Reading substitutions in a nanobody against a peptidase A2 domain protein

The surface this binder covers is made of a short helix, a neighboring stretch of strand and the loops around them. It belongs to a peptidase A2 domain-containing protein from the Terrabacteria group, and the binder is a nanobody. All structures and outcomes here come from computation, not from experiment.

Target sequence: MGTFRQHIEVGSSEAGPFAPVEALVDTGATYTLLPRAVVAPLGVRPREREEFILAGGRMVEREIAIVVVRLDGRTRPTVCVIDDVAPNALLGTVTLEGFGLAVDPVNRRLIPAPKYLA

Starting nanobody sequence: QVQLQESGGGLVQPGGSLRLSCAASGDTSNIYSVGWYRQAPGHQRELVAVKYSNGLELYTESVKGRFTISRDNARKMVYLQMNSLKPEDTAVYYCNAFKITRRGTTTKYYDYWGQGTQVTVSS

Modelled complex:
């Protein structure tokens, strides 16, 4: 079982404000997923809509945004999907790789990972 | 629908204080958060402070410790107390409310904005 909760902070810019978010770390998710109720009051604006394929082949459309995340002592932008349904955030692989982090499933924590430049 | 009207702006010396007020009218039920934004000439509107319905207050870094957002639900008022004002705080300040309504399986999100009040900090 590789899933666990991770405290992060999310804002619309590097100047903040940043809201605390408990996110489920999910290596099966490409993009970080954030509830609209959390990010819209921070001034996060959708940039575009994208189609996604769910398990079972169904197609859904979701809004994409760029947010700023504080995690592991660093502040970096990431692409996220804005979600109107689920109450919980997911921390996806695009964000983890942008922070140079991998999952330790045994100790249920984030650990440094090598960064490859090609 | 929610209508928002700001007041309390004006000219103030550096180091001075102002209190901005935002009167809300209309259907103020289900307001999930209130906030203050500001916009200086030639800049994008930026979030200054936000207060969620659970009481969480968040501030942009440049105003932390100097500004305080508050809400009086009985009077339908939102306030921004601004202390130790600096010339870089000069901007038009906008009140904002974010409303979430749920009917059946449908959730709707609404942003409401005031018309703005000018704050000028001049040495």
């Amino acid at each position: 079982m590789g899933t666990f909760r991770q405290h992060i902070e999310v804002g619309s810019s590097e100047a903040g404000p940043f809201a605390p978010v408990e996110a489920l770390v999910d290596t099966g998710a490409t993009y970080t997923l954030l509830p609209r109720a959390v990010v819209a009051p921070l001034g996060v604006r959708p940039r575009e809509r994208e189609e996604f394929i769910l398990a079972g082949g169904r197609m859904v459309e979701r809004e994409i945004a760029i947010v700023v995340v504080r995690l592991d002592g660093r502040t970096r932008p990431t692409v996220c999907v804005i979600d109107d349904v689920a109450p919980n955030a997911l921390l996806g692989t695009v964000t983890l790789e942008g922070f140079g982090l991998a999952v330790d499933p045994v100790n249920r924590r984030l650990i440094p990972a090598p960064k490859y430049l090609a | 629908q929610v209508q928002l009207q700001e007041s309390g702006g004006g000219l103030v010396q550096p180091g001075g204080s102002l209190r901005l007020s935002c009167a809300a009218s209309g259907d103020t039920s289900n307001i999930y958060s209130v906030g203050w934004y500001r916009q200086a000439p030639g800049h994008q509107r930026e979030l200054v402070a936000v207060k969620y319905s659970n009481g969480l207050e968040l501030y942009t870094e440049s105003v932390k410790g100097r500004f305080t957002i508050s809400r009086d639900n009985a009077r339908k008022m939102v306030y921004l107390q601004m202390n130790s004002l600096k010339p870089e705080d000069t901007a038009v300040y906008y009140c904002n409310a974010f409303k979430i309504t749920r009917r059946g399986t449908t959730t709707k999100y609404y942003d409401y904005w005031g018309q703005g009040t000018q704050v000028t900090v001049s040495s």

Residues are numbered sequentially along each chain, without an antibody numbering scheme. Every substitution is in the binder. Each variant is built on and compared with the baseline, the best design so far, which at first is the starting nanobody.

Would Y52F with I100T be a step backward for this binder?

Result: Yes, predicted binding worsens sharply. In the baseline, Y52 of CDR2 hydrogen-bonds to the backbone of target V38 and rests on target P41, while I100 of CDR3 touches target A37. Phenylalanine lacks the hydroxyl for that bond, and threonine is smaller and more polar than isoleucine. Either loss could matter, but the variant has no reliable modelled position in which to check.

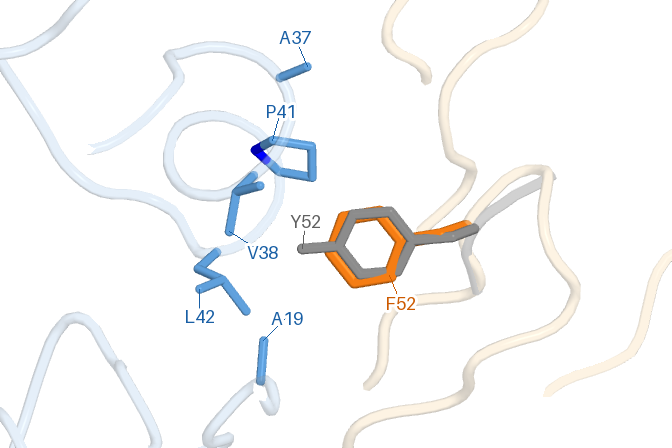
Y52F overlaid on the baseline pose near target V38 and P41, with the old side chain gray, the new one orange and target residues blue. The close-ups each come from a single predicted structure, whose polar contacts are dashed; the text counts only contacts that most of the models share.

After V50T and L58F, is the binder expected to attach better than before?

Result: No, it is expected to attach far less well. Both sites are in CDR2, where V50 lies against target P41 and L58 against target P17, F18 and A19. Threonine brings a hydroxyl to a nonpolar contact, and phenylalanine may fit poorly in leucine's place. The model cannot dock this variant convincingly, so both explanations are inferences.

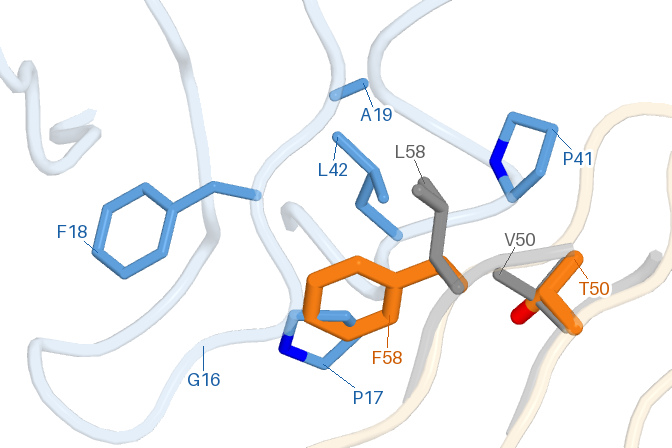
V50T and L58F overlaid on the baseline pose near target P17, F18, A19 and P41.

Do Y59R and Y109D damage the interface?

Result: Yes, predicted binding suffers badly. Binder Y59 only grazes target P17, but Y109 in CDR3 leans on target R36 and D84 and hydrogen-bonds to D84. Aspartate gives up the ring and could bring its negative charge near that of D84. No dependable complex emerges, and a share of the blame may belong to Y59R.

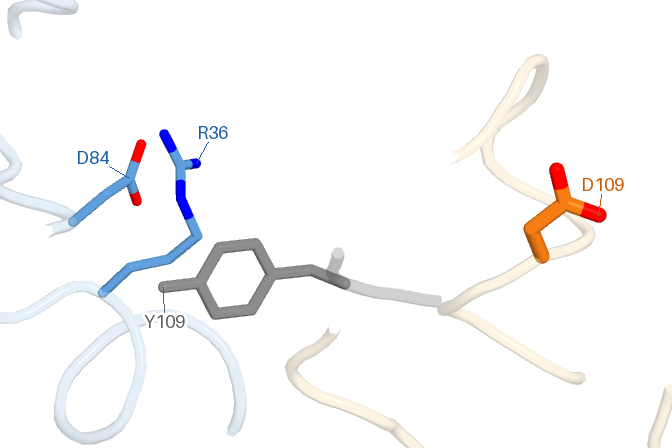
Y109D overlaid on the baseline pose beside target R36 and D84.

True or false: the variant with L58S and Y59M and the baseline bind about equally.

Result: False; the variant is predicted to bind much worse. Serine is small and polar, so it probably cannot cover target P17, F18 and A19 as binder L58 does. Methionine replaces a tyrosine that has little contact to lose. This makes L58S the likelier cause, though the two are not separated and the variant's placement is uncertain.

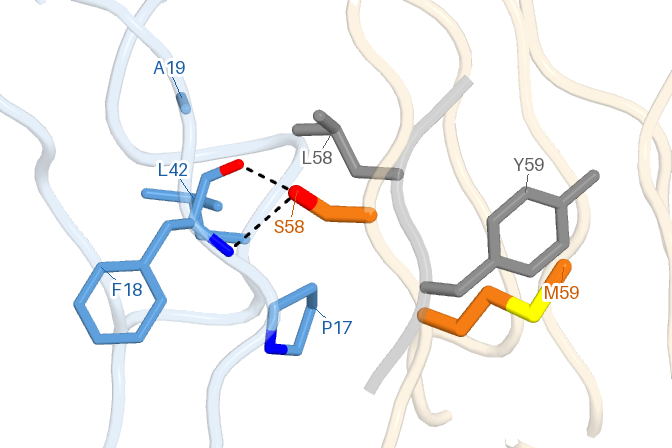
L58S and Y59M near target P17, F18, A19 and L42.

Would Y32M with V50I set the binder back?

Result: Yes, a long way, according to the prediction. Y32 in CDR1 sits against target A37, and V50 against target P41. Methionine trades a flat ring for a flexible chain, and isoleucine adds a carbon where room may be limited. Both are nonpolar, so greasiness alone seems insufficient here. There is no trustworthy pose to show which change hurts.

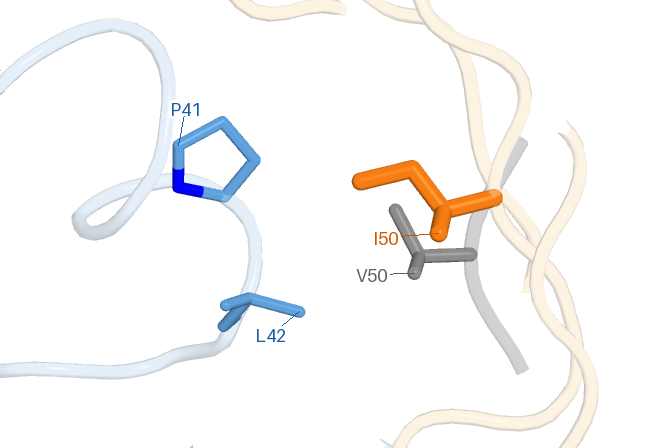
V50I beside target P41 and L42.

Does the binder attach better once it carries Y32L and Y109R?

Result: No, its modelled attachment is far weaker. The binder loses the ring at 32 that meets target A37 and the ring at 109 that meets target R36 and D84. Arginine might in principle pair with D84, but it would also sit near the positive R36. The variant finds no convincing position, so neither effect can be seen directly.

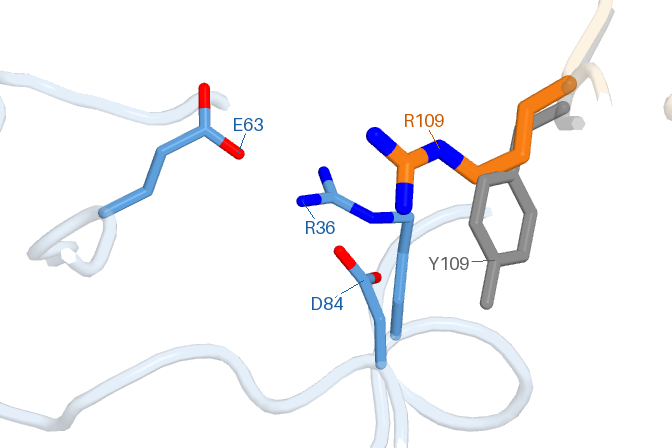
Y109R overlaid on the baseline pose among target R36, E63 and D84.

Is the interface harmed by N30G and T101D?

Result: No, predicted binding benefits. Neither position 30 in CDR1 nor position 101 in CDR3 keeps steady contact with the target, before or after. Elsewhere, binder Y109 gains contact with target A37 as binder I100 loses it. Glycine's flexibility or aspartate's charge might alter how the loops settle, but the contacts do not explain the gain. Both substitutions enter the baseline.

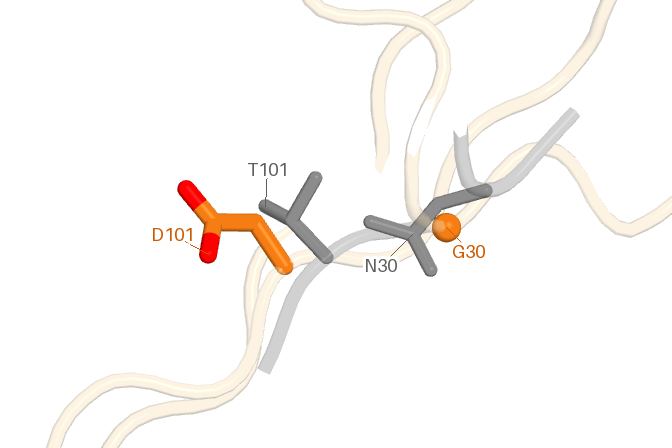
N30G and T101D, with no target residue close enough to be drawn.

True or false: adding Y32W and V50W leaves binding about equal to the baseline's.

Result: False; computed binding is far worse. In this baseline, binder Y32 touches target A37 and P41, and binder V50 also touches P41. Tryptophan enlarges both side chains, greatly so at 50. Crowding around the target helix is a plausible cause, although the model gives no reliable arrangement to confirm it.

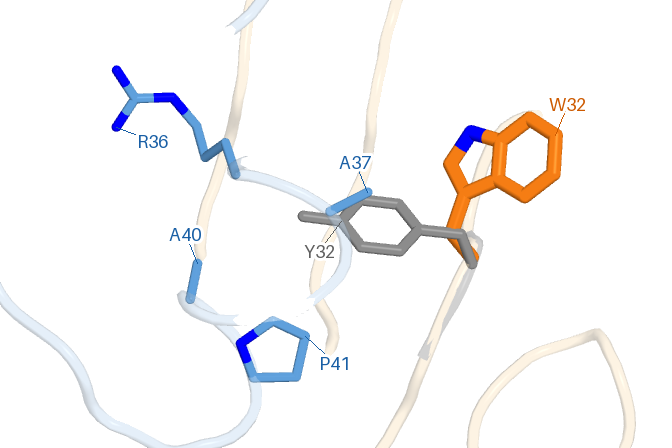
Y32W overlaid on the baseline pose near target R36, A37, A40 and P41.

Would Y32F together with L58N be a step backward?

Result: Yes, a large one in the prediction. Phenylalanine keeps the ring that meets target A37 and P41 but drops the hydroxyl. Asparagine is near leucine in size, yet puts a polar amide against target P17, F18 and A19, which may suit that patch poorly. With no credible pose, the two effects cannot be told apart.

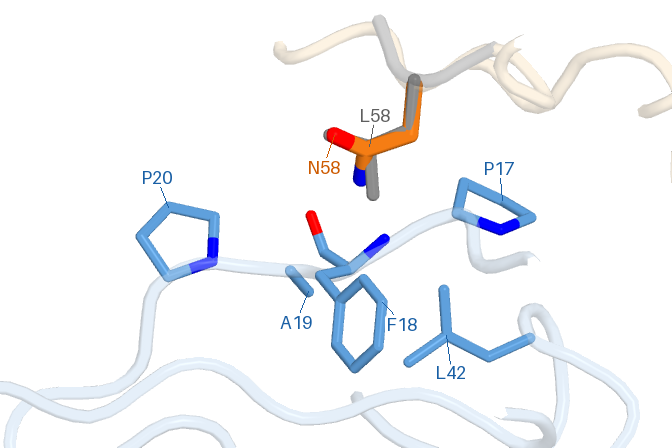
L58N overlaid on the baseline pose near target P17, F18 and A19.

With S33P and L58Y, does the binder hold the target better than before?

Result: No, its predicted hold is much poorer, and its position is unresolved. Binder S33 touches target P41, and proline there could distort the CDR1 backbone. Tyrosine is bulkier than the L58 that covers target P17, F18 and A19. Larger and more polar replacements at 58 have all fared badly, suggesting a need for leucine's shape, though each came with another substitution.

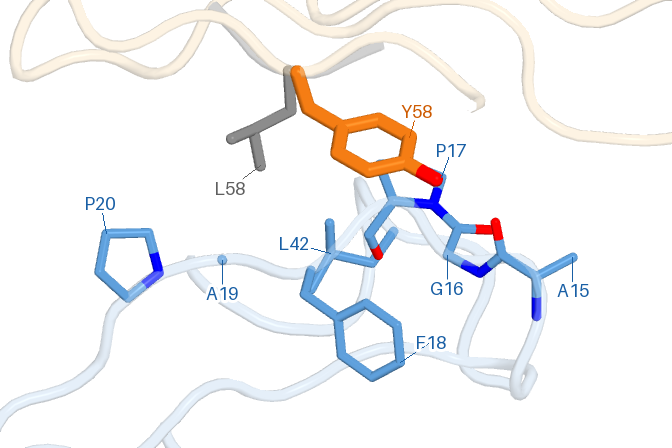
L58Y overlaid on the baseline pose alongside target residues A15 to P20.

Do Y52M and E57L damage the interface?

Result: Yes, modelled binding suffers severely, leaving no dependable pose. Binder Y52 lies against target V38 and P41 and hydrogen-bonds to the V38 backbone, whereas binder E57 has no lasting contact. Methionine, like phenylalanine earlier, cannot supply the hydroxyl. That shared loss points to the hydrogen bond as important, without proving it.

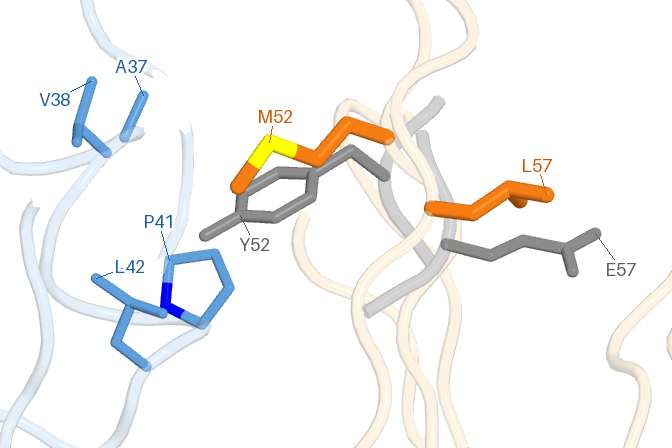
Y52M and E57L near target A37, V38, P41 and L42.

True or false: the variant with S33A and F98W binds about as well as the baseline.

Result: False; the variant is predicted to bind better. Binder A33 touches target P41 as serine did, and W98 in CDR3 covers target A40 and P41 as phenylalanine did. The partners are unchanged, but losing a hydroxyl and broadening a ring may suit this nonpolar face of the helix. Neither substitution can take sole credit, and both are carried forward.

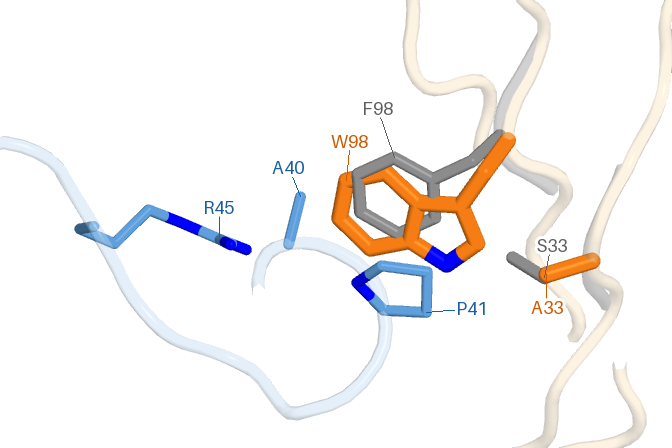
S33A and F98W near target A40, P41 and R45.

Would W98L with K108R move the binder backward?

Result: No, the prediction is more like standing still. Leucine still reaches target A40 and P41, so position 98 seems not to require a ring. Position 108 stays clear of steady contact. Binder V50 regains contact with P41, while binder Y37 loses a hydrogen bond to the P41 backbone and binder Y109 slips off target A37. The baseline is kept.

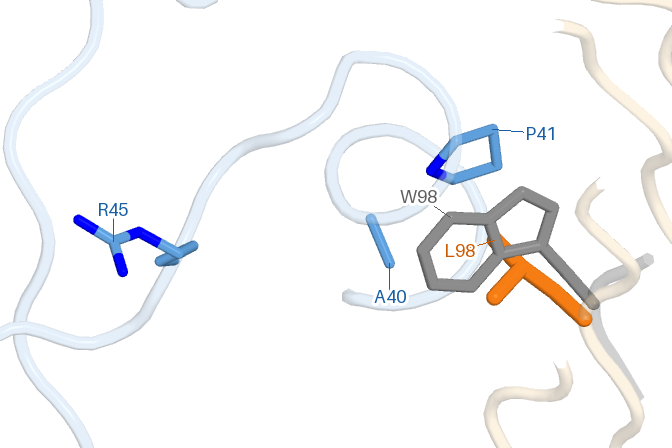
W98L near target A40, P41 and R45.

After T107V and K108R, does the binder attach better?

Result: No, it is expected to attach about as before. Position 107 in CDR3 only brushes target D84, whether it is threonine or the similarly shaped valine. Position 108 remains positive and without a steady partner. Conservative changes at the rim apparently matter little, and neither is adopted.

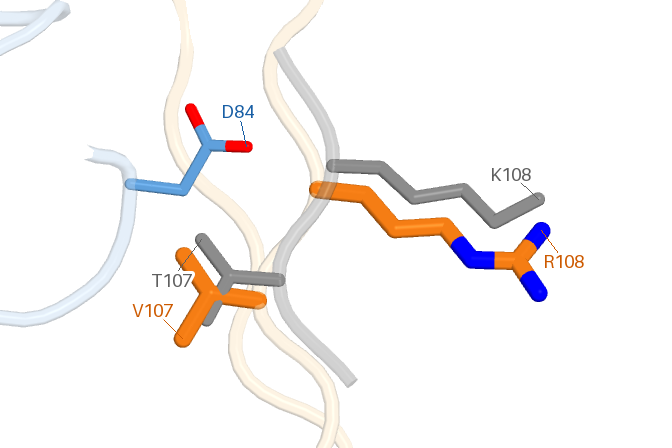
T107V and K108R near target D84.

Is the interface damaged by Y32N and W98F?

Result: No, predicted binding holds about level. Binder N32 replaces tyrosine's packing on target A37 and P41 with a hydrogen bond to the A37 backbone, and F98 still covers target A40 and P41. Binder T60 gains a hydrogen bond to the backbone of target A15, and binder I100 replaces Y109 against A37. Binder Y37 loses its bond to the P41 backbone.

A ring at 32 thus appears dispensable in this setting. The earlier losses involving that position may reflect their accompanying substitutions, or side chains unable to bond as asparagine does. The baseline stays unchanged.

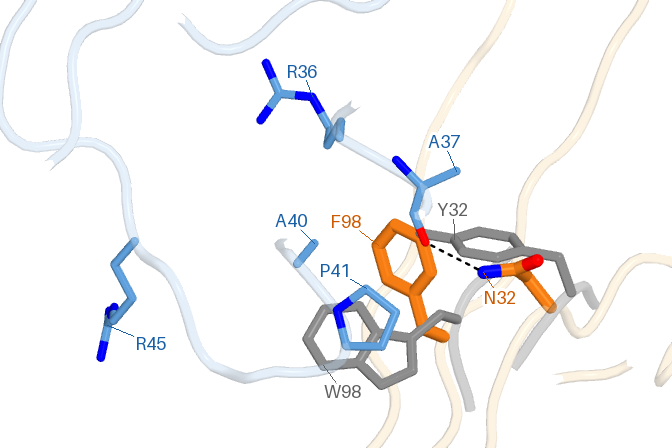
Y32N and W98F near target A37, A40 and P41.

True or false: the variant with T105S and D111E and the baseline bind about equally.

Result: False; the variant binds better in the prediction. In CDR3, D111 has no steady partner, but E111 forms a salt bridge with target R45, plausibly because glutamate reaches one carbon farther. Position 105 makes no lasting contact either way.

Binder Y32 and T60 gain hydrogen bonds to the backbones of target A37 and A15, respectively, and binder V50 again meets target P41. Binder Y37 loses its bond to the P41 backbone, while L58 leaves target P17 and Y109 leaves target D84. The salt bridge is the most direct explanation, though it is not isolated. Both substitutions are kept.

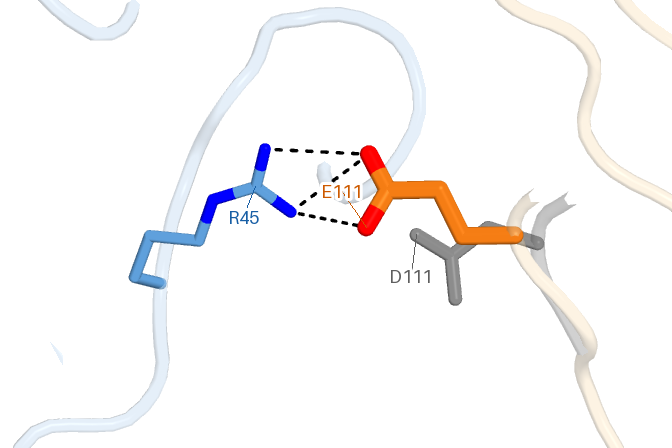
D111E beside target R45.

This variant is the best design overall. It carries N30G, S33A, F98W, T101D, T105S and D111E, has a confidently modelled interface, and is predicted to bind far better than the starting nanobody.

Final nanobody sequence: QVQLQESGGGLVQPGGSLRLSCAASGDTSGIYAVGWYRQAPGHQRELVAVKYSNGLELYTESVKGRFTISRDNARKMVYLQMNSLKPEDTAVYYCNAWKIDRRGSTTKYYEYWGQGTQVTVSS

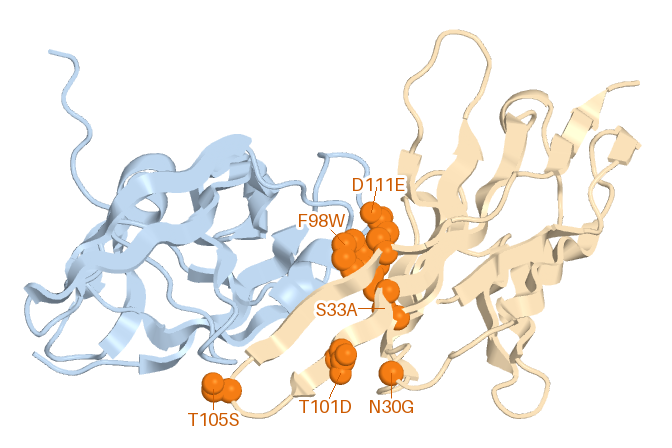
The whole final complex, with the target pale blue, the binder pale orange and the side chains that differ from the start shown as orange spheres.

The predictions favor a close, largely nonpolar fit around the target helix, especially P41. On the binder, that means small side chains such as A33 and V50, a sizeable hydrophobic one at 98 (tryptophan, phenylalanine or leucine), and tyrosine at 52 to bond to the backbone of target V38. Position 32 accepts tyrosine or asparagine, each able to bond to the backbone of target A37.

Beside the helix, binder L47, L56 and L58 cover target L42 and the stretch from P17 to P20, while binder T60 and E61 bond to the backbone of target A15. The predictions also favor keeping binder Y109 against target R36 and A37, and glutamate at 111 to reach target R45.

The changes to avoid are removing the hydroxyl at 52, adding bulk or polarity at 50 or 58, placing a charge at 109, and putting proline at 33. Each comes from paired substitutions, so these are cautions rather than separately established rules.